Antibody substitutions against a Parcubacteria FtsK gamma domain-containing protein

Target, an FtsK gamma domain-containing protein from the Parcubacteria group (possibly one domain of it): MDDISQILKKAQPKKETNKKIHSELHYWTDIISSAFGEKKKFGMYLGIIKRIGITRARQIFAEIQDSGCESPGKLFVWKSKQTNFKAK

Starting antibody Fv, numbered sequentially along its heavy (H:) and light (L:) chains: VH: EVQLVESGGGLIQPGGSLRLSCAASGLTVSKRAMHWVRQAPGKGLEWVSVLTRNGNTNYADSVKGRFTISRNNSKNTLYLQMNSLRAEDTAIYYCARQSFPYFDSWGQGTLVTVSS VL: DIQMTQSPSSVSASVGDRVTITCRASQGIGESLAWYQQKPGKAPQLLIYAADELHSGVPPRFSGSGSGTDFTLTITSLQPEDFASYYCQQTLLLLRTTFGGGTKVEIK

Predicted structure:
């Protein structure tokens, strides 16, 4: 019983899971870099999103878009760095 | 030039209601996150509420359930509906525009006094 | 909720003095801190953002430092126009932002 969740995770096709995750990284990198008018910086955004994870990147993106910030790309980079300084 | 002008403050008895207005010029209230911040006489700044571009809201625990932030886009005006007012709600109320990770424009405030 | 503790609550100083104000966050906020100046009867004005970046037009006698939980605002040579109240703000969670209790800088 305690190992069922581990067995199900291991039973997932490793290649398809990695391919799906990698595909989602490029998808969200394109979405975010395009929304900020910074498609030329795709590699920078890809590196950030890979580091902080898609879930956190989407949360930051939604917050910034909802704020109406004048410099959304700068704010995204700034906020991505701040998640590394939380106490705990 | 950006201007935010608050109005609607005054003297009210406990339990009463008031609606504050923040009229904006030089900016569009629906395109930015907008905040209310209050300051009790002789005290510090206290964040009260936010209304985001997409209409999401949040409130300080001290006002949650009693205050409602809203806007009228055609009038370019932000509002704070304050119900069940208490003496501790006595303060100057400012509206503020969020920019980068700070507030870059503030109104001059409107005074709300809640007393018997 | 991130609580901001500011000290001292007031300081008496003379023109030319060095004044130091501190701000402590209840949890790590990185460099997500702003400082505001408020003169009597006026709205607050931004001085510093991102812990140490001076806002446009702010004199260089103002400086900010710190990261994580402990932050400092320094005025290196107090001028007559600097007698005001000062507030820190955590800007990590802007949809639940919080201010320090303030520091009043008074003429001695």
């Amino acid at each position: 019983m305690d190992d069922i969740s581990q067995i199900l995770k291991k039973a997932q096709p490793k290649k398809e899971t990695n391919k799906k995750i990698h595909s989602e990284l490029h998808y969200w990198t394109d979405i975010i870099s395009s929304a900020f008018g910074e498609k030329k910086k795709f590699g920078m955004y890809l590196g950030i999103i890979k580091r902080i994870g898609i879930t956190r990147a989407r949360q930051i993106f939604a917050e910034i878009q909802d704020s109406g910030c004048e410099s959304p790309g700068k704010l995204f980079v700034w906020k991505s760095k701040q998640t590394n300084f939380k106490a705990k | 030039e950006v201007q935010l002008v608050e109005s609607g403050g005054g003297l009210i008895q406990p339990g009463g209601s008031l609606r504050l207005s923040c009229a904006a010029s030089g900016l569009t209230v629906s395109k930015r996150a907008m905040h209310w911040v209050r300051q009790a006489p002789g005290k510090g700044l206290e964040w009260v509420s936010v209304l985001t571009r997409n209409g999401n809201t949040n409130y300080a625990d001290s006002v949650k359930g009693r205050f409602t932030i809203s806007r009228n886009n055609s009038k370019n005006t932000l509002y704070l509906q304050m119900n069940s007012l208490r003496a501790e709600d006595t303060a100057i109320y400012y509206c503020a525009r969020q920019s980068f990770p700070y507030f870059d424009s503030w109104g001059q405030g409107t005074l709300v006094t809640v007393s018997s | 909720d991130i609580q901001m503790t500011q000290s001292p609550s007031s300081v008496s100083a003379s023109v030319g003095d060095r004044v130091t104000i501190t701000c402590r966050a209840s949890q790590g906020i990185g460099e997500s801190l702003a400082w505001y100046q408020q003169k009597p009867g006026k709205a607050p004005q931004l001085l510093i953002y991102a812990a140490d970046e001076l806002h446009s037009g702010v004199p260089p006698r103002f400086s900010g430092s710190g990261s994580g939980t402990d932050f400092t605002l320094t005025i290196t040579s107090l001028q007559p126009e600097d007698f005001a109240s000062y507030y820190c703000q955590q800007t990590l969670l802007l949809l639940r932002t919080t201010f320090g209790g303030g520091t009043k800088v008074e003429i001695k």

All structures and changes in binding described here are computed predictions, not measurements.

1. What does H:N54R do to the starting design? Result: predicted binding is essentially unchanged. In CDR-H2, H:N54 packs against target D66 and hydrogen-bonds to it through both backbone and side chain. Arginine keeps the packing and the backbone bond but loses the side-chain bond, and forms no salt bridge in its place. The starting design remains the running best.

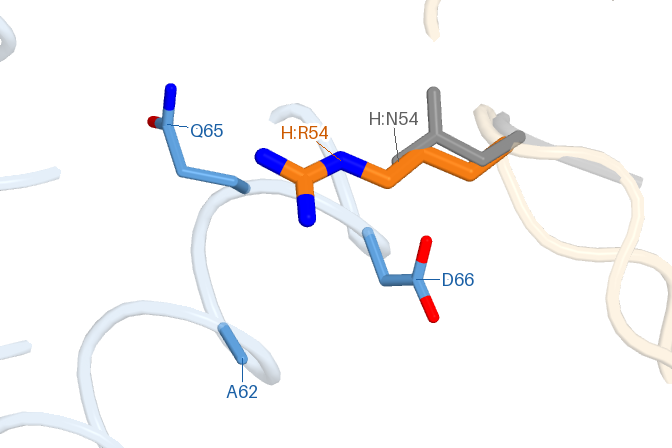
H:N54R near target A62, Q65 and D66, with the old side chain gray, the new one orange and target residues blue. In every panel, a dashed line is a polar contact in that particular model; only those that persist from model to model count as bonds in the text.

2. How does L:S32A, in CDR-L1, compare? Result: it is predicted to stabilize the complex. Serine hydrogen-bonds to target Q82, a loop residue, whereas alanine packs against W78 on a target helix. A small nonpolar group beside the tryptophan ring seems to be worth more than the polar contact it replaces. This mutant becomes the running best.

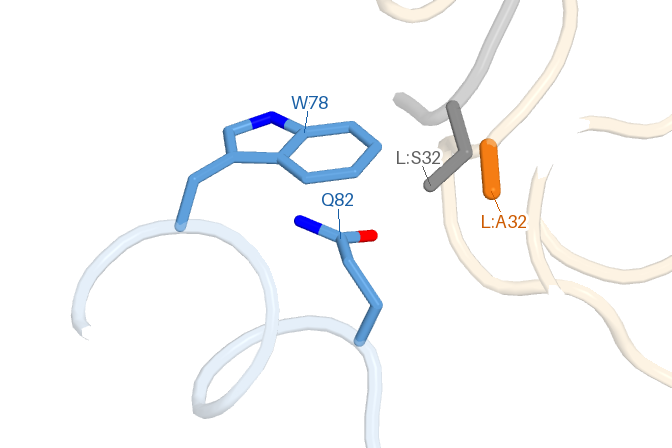
L:S32A with target W78 and Q82.

3. What happens with L:A50I, in CDR-L2? Result: the mutant is a far poorer predicted binder. Alanine lies against target W78, and isoleucine yields no reliable model of the complex. The likely reason is that a larger, branched side chain cannot fit so close to the ring. L:A50 stays.

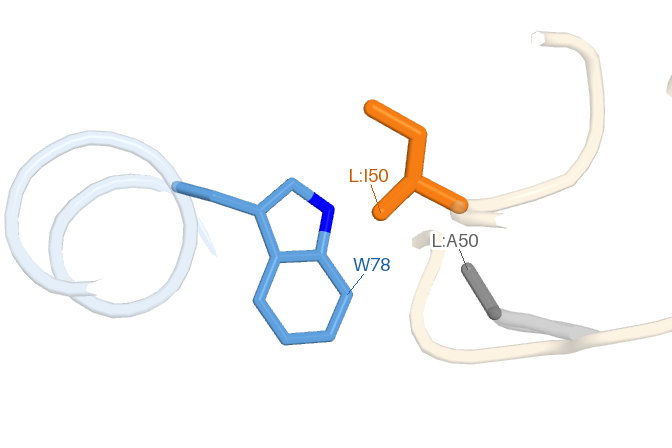
L:A50I beside target W78.

4. What is the effect of H:R53Y, in CDR-H2? Result: predicted binding is greatly reduced. Arginine hydrogen-bonds to the backbone of target Q65, makes a backbone-to-backbone bond with D66 and packs against D66. The tyrosine mutant cannot be placed with confidence. A rigid ring may suit this helix end less well than a flexible, positive side chain, and H:R53 is kept.

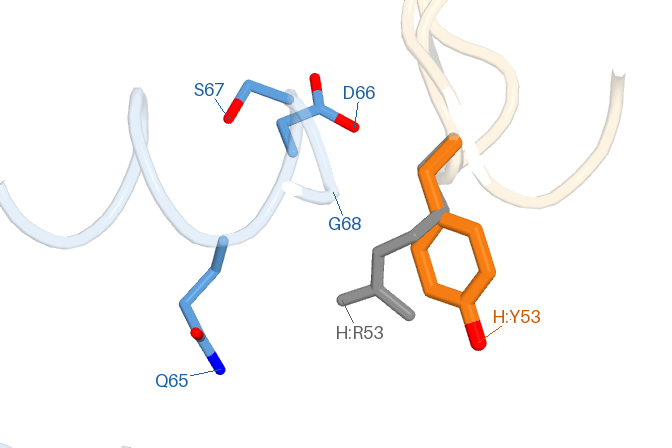
H:R53Y laid onto the earlier design's pose, with target Q65, D66, S67 and G68.

5. How does L:E31P, in CDR-L1, fare? Result: it is predicted to destabilize the complex severely. The backbone of L:E31 hydrogen-bonds to target Q82, while the mutant has no dependable binding pose. Proline lacks an amide hydrogen and restricts the backbone, so it could disrupt that bond or reshape the loop. The running best stands.

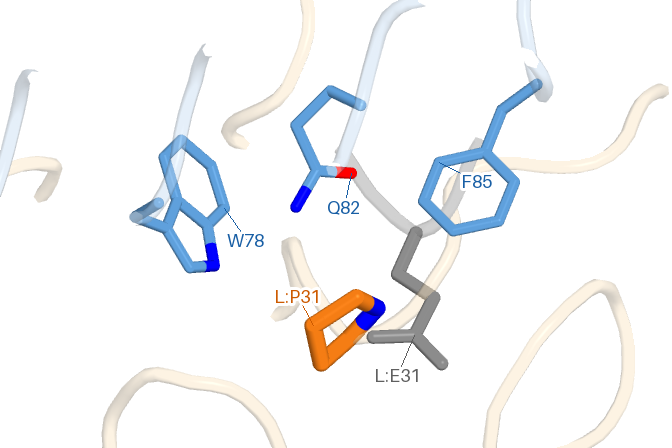
L:E31P with target W78, Q82 and F85.

6. What follows from H:T52A, in CDR-H2? Result: predicted binding is reduced. Threonine hydrogen-bonds to target D66 and packs against it. The mutant's pose is uncertain, but alanine has no hydroxyl to offer the carboxylate, which probably explains the decline. Threonine is retained.

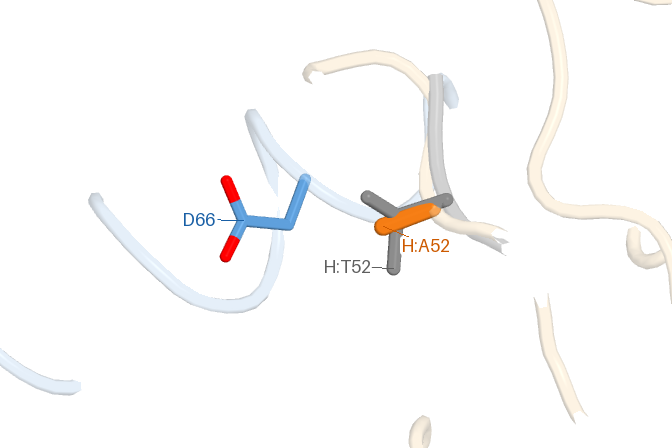
H:T52A beside target D66.

7. What does H:N54R do now that L:S32A is present? Result: predicted binding again stays about level. This time arginine packs against target Q65 and D66, and the hydrogen bonds that asparagine makes to D66 are gone. Those bonds appear dispensable, perhaps because neighboring CDR-H2 residues also hold D66. The substitution is not carried forward.

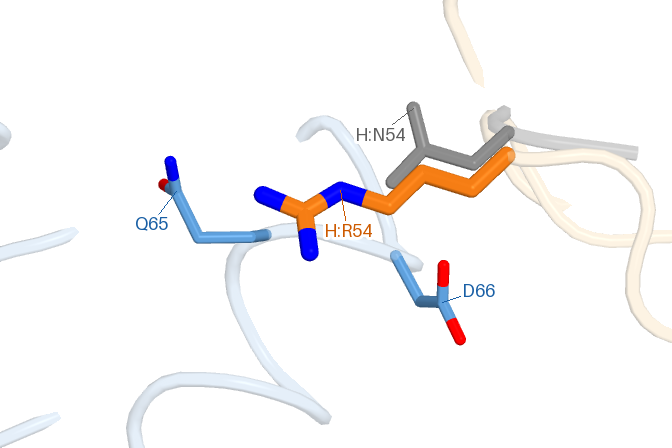
H:N54R with target Q65 and D66.

8. How does H:T52H compare with the running best? Result: it is a much poorer predicted binder. No trustworthy pose replaces the one in which threonine bonds to and packs against target D66. Histidine can donate a hydrogen bond, but its ring is probably too bulky here. Together with H:T52A, this suggests that the position needs both small size and a polar group, so H:T52 stays.

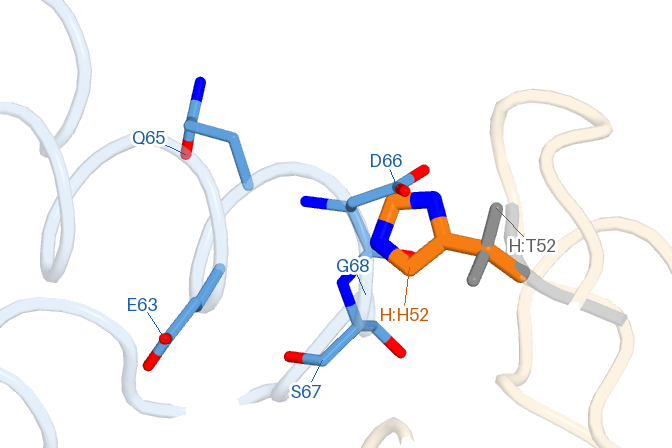
H:T52H superposed on the earlier design's pose, with target E63, Q65, D66, S67 and G68.

9. What is the outcome of H:N56Y, in CDR-H2? Result: the substitution is predicted to destabilize the complex strongly. Asparagine hydrogen-bonds to target D66, and the mutant's placement on the target is unresolved. Tyrosine carries its donor at the far end of a large ring, plausibly out of position for the same bond. Asparagine remains.

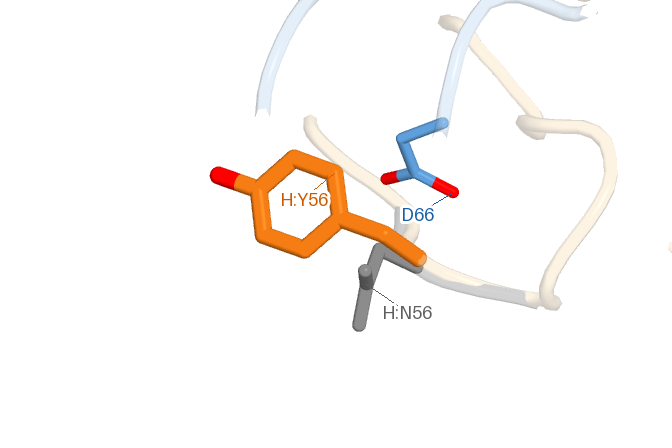
H:N56Y laid onto the earlier design's pose, with target D66.

10. What about H:N54H? Result: there is no appreciable change in predicted binding. Histidine reproduces asparagine's backbone bond, side-chain bond and packing with target D66. Since arginine also fares about equally without the side-chain bond, this position looks tolerant. The running best keeps H:N54.

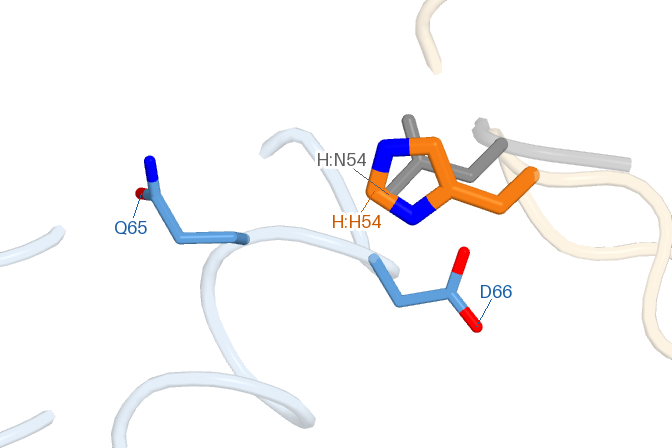
H:N54H near target Q65 and D66.

11. How does H:A33E, in CDR-H1, affect the complex? Result: predicted binding is sharply reduced. H:A33 makes a backbone-to-backbone hydrogen bond with target S67, and the mutant gives no convincing pose. So close an approach probably leaves little room for glutamate, which would also bring a negative charge near target D66. Alanine is kept.

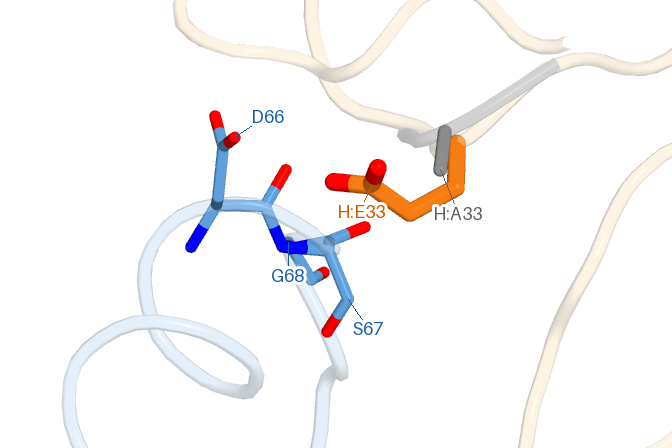
H:A33E superposed on the earlier design's pose, with target D66, S67 and G68.

12. What does L:L95F, in CDR-L3, do? Result: the mutant is a better predicted binder. Leucine has no consistent contact with the target, but phenylalanine packs against E63, D66 and S67, and the neighboring L:L94 now touches target E63. The broad ring seems to reach a helix surface that leucine leaves uncovered. L:L95F joins L:S32A in the running best.

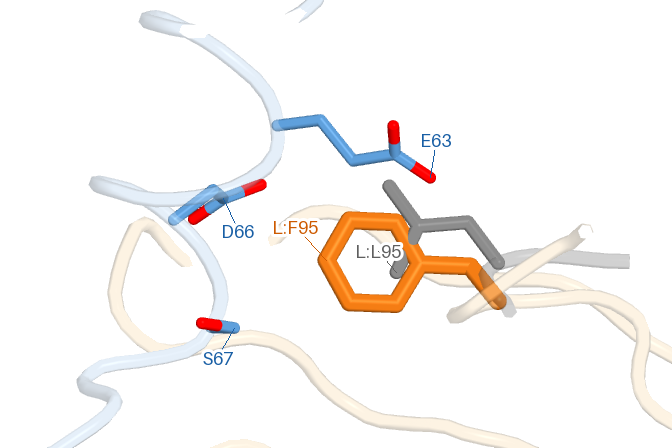
L:L95F with target E63, D66 and S67.

13. What happens with H:P101V, in CDR-H3? Result: predicted binding is greatly improved. Proline packs against target L75 and W78, and valine against W78 alone. L:L92 also loses a backbone hydrogen bond to target K79, and L:L94 loses its contact with target E63. These losses do not explain the gain; possibly, removing proline lets the loop settle more comfortably against the tryptophan. The substitution enters the running best.

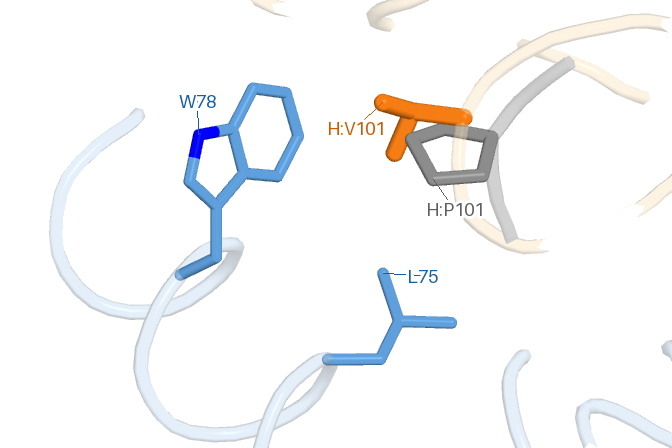
H:P101V beside target L75 and W78.

14. How does H:R32G, in CDR-H1, compare? Result: predicted binding is roughly unchanged. Arginine forms a salt bridge with target E70, hydrogen-bonds to the backbone of G68 and packs against both loop residues. Glycine only grazes target S67 and G68, and H:A33 no longer packs against S67. The arginine contacts seem to add little overall, perhaps because water competes for them. H:R32 stays in the running best.

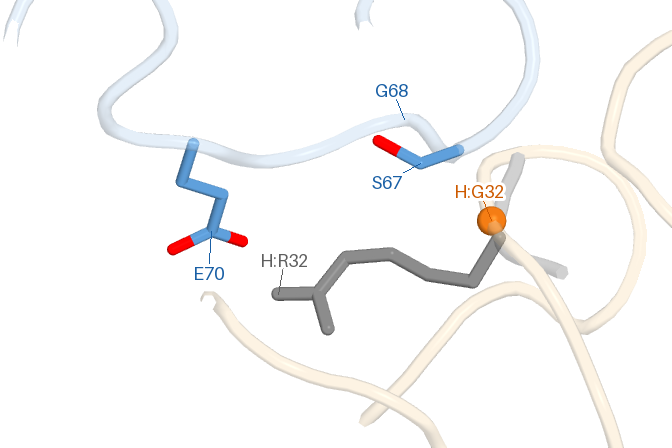
H:R32G with target S67, G68 and E70.

15. What is the effect of L:F95Y? Result: it is predicted to destabilize the complex. In the running best, phenylalanine packs against target D66 and S67. Tyrosine trades that packing for a hydrogen bond to the S67 backbone, and H:A33 loses its packing on S67 as well. Accommodating the hydroxyl may shift the ring enough to spoil the fit. Phenylalanine is retained.

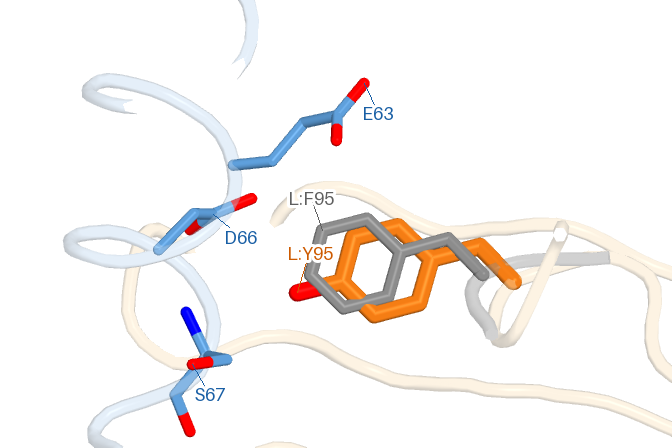
L:F95Y with target E63, D66 and S67.

16. How does H:R53N fare? Result: the mutant is a poorer predicted binder. Asparagine keeps arginine's hydrogen bonds to the target Q65 and D66 backbones and its packing on D66, and it also touches G68. The contacts therefore do not account for the decline. Both asparagine and tyrosine remove a positive charge near an acidic stretch of the target, which may be what matters. H:R53 remains.

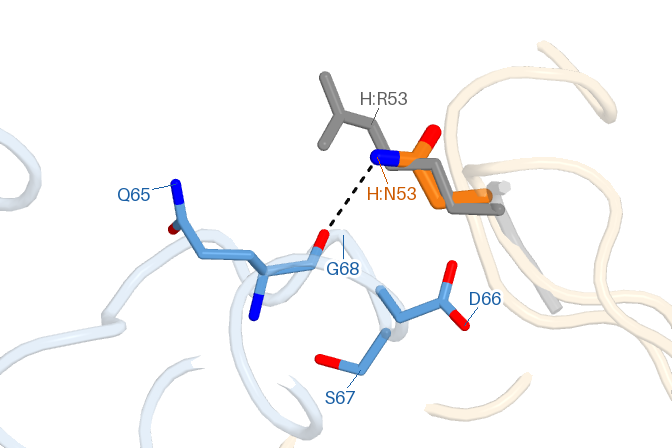
H:R53N with target Q65, D66, S67 and G68.

The overall best design carries L:S32A, L:L95F and H:P101V. It is a far better predicted binder than the starting design, with moderate confidence in its modelled interface.

Final sequence: VH: EVQLVESGGGLIQPGGSLRLSCAASGLTVSKRAMHWVRQAPGKGLEWVSVLTRNGNTNYADSVKGRFTISRNNSKNTLYLQMNSLRAEDTAIYYCARQSFVYFDSWGQGTLVTVSS VL: DIQMTQSPSSVSASVGDRVTITCRASQGIGEALAWYQQKPGKAPQLLIYAADELHSGVPPRFSGSGSGTDFTLTITSLQPEDFASYYCQQTLLLFRTTFGGGTKVEIK

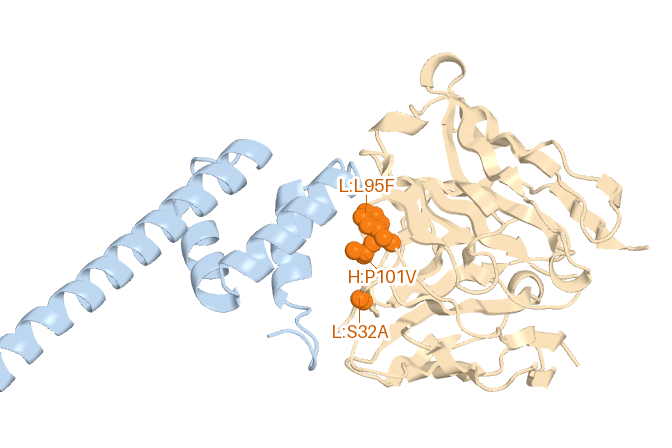
The whole final complex, with the target pale blue, the binder pale orange and the side chains that differ from the start as orange spheres.

What does this target want from a binder? The predictions favor compact nonpolar side chains around target W78: alanine at L:32 and L:50, and valine at H:101. They sit alongside H:F100, which is never varied and covers target K74, L75 and W78. The backbone of L:E31 holds nearby target Q82.

At the helix end formed by target Q65, D66 and S67, the predictions favor small hydrogen-bond donors at H:52 and H:56, arginine at H:53, alanine at H:33 and a phenylalanine ring at L:95. There is more freedom at H:54, which accepts arginine or histidine, and at H:32, whose salt bridge appears optional.

The predictions argue against extra bulk at L:50, H:52 and H:56, loss of the H:52 hydroxyl, glutamate at H:33, proline at L:31, tyrosine at L:95, and replacing H:R53 with tyrosine or asparagine. On this surface, a close fit appears to matter more than an additional polar contact.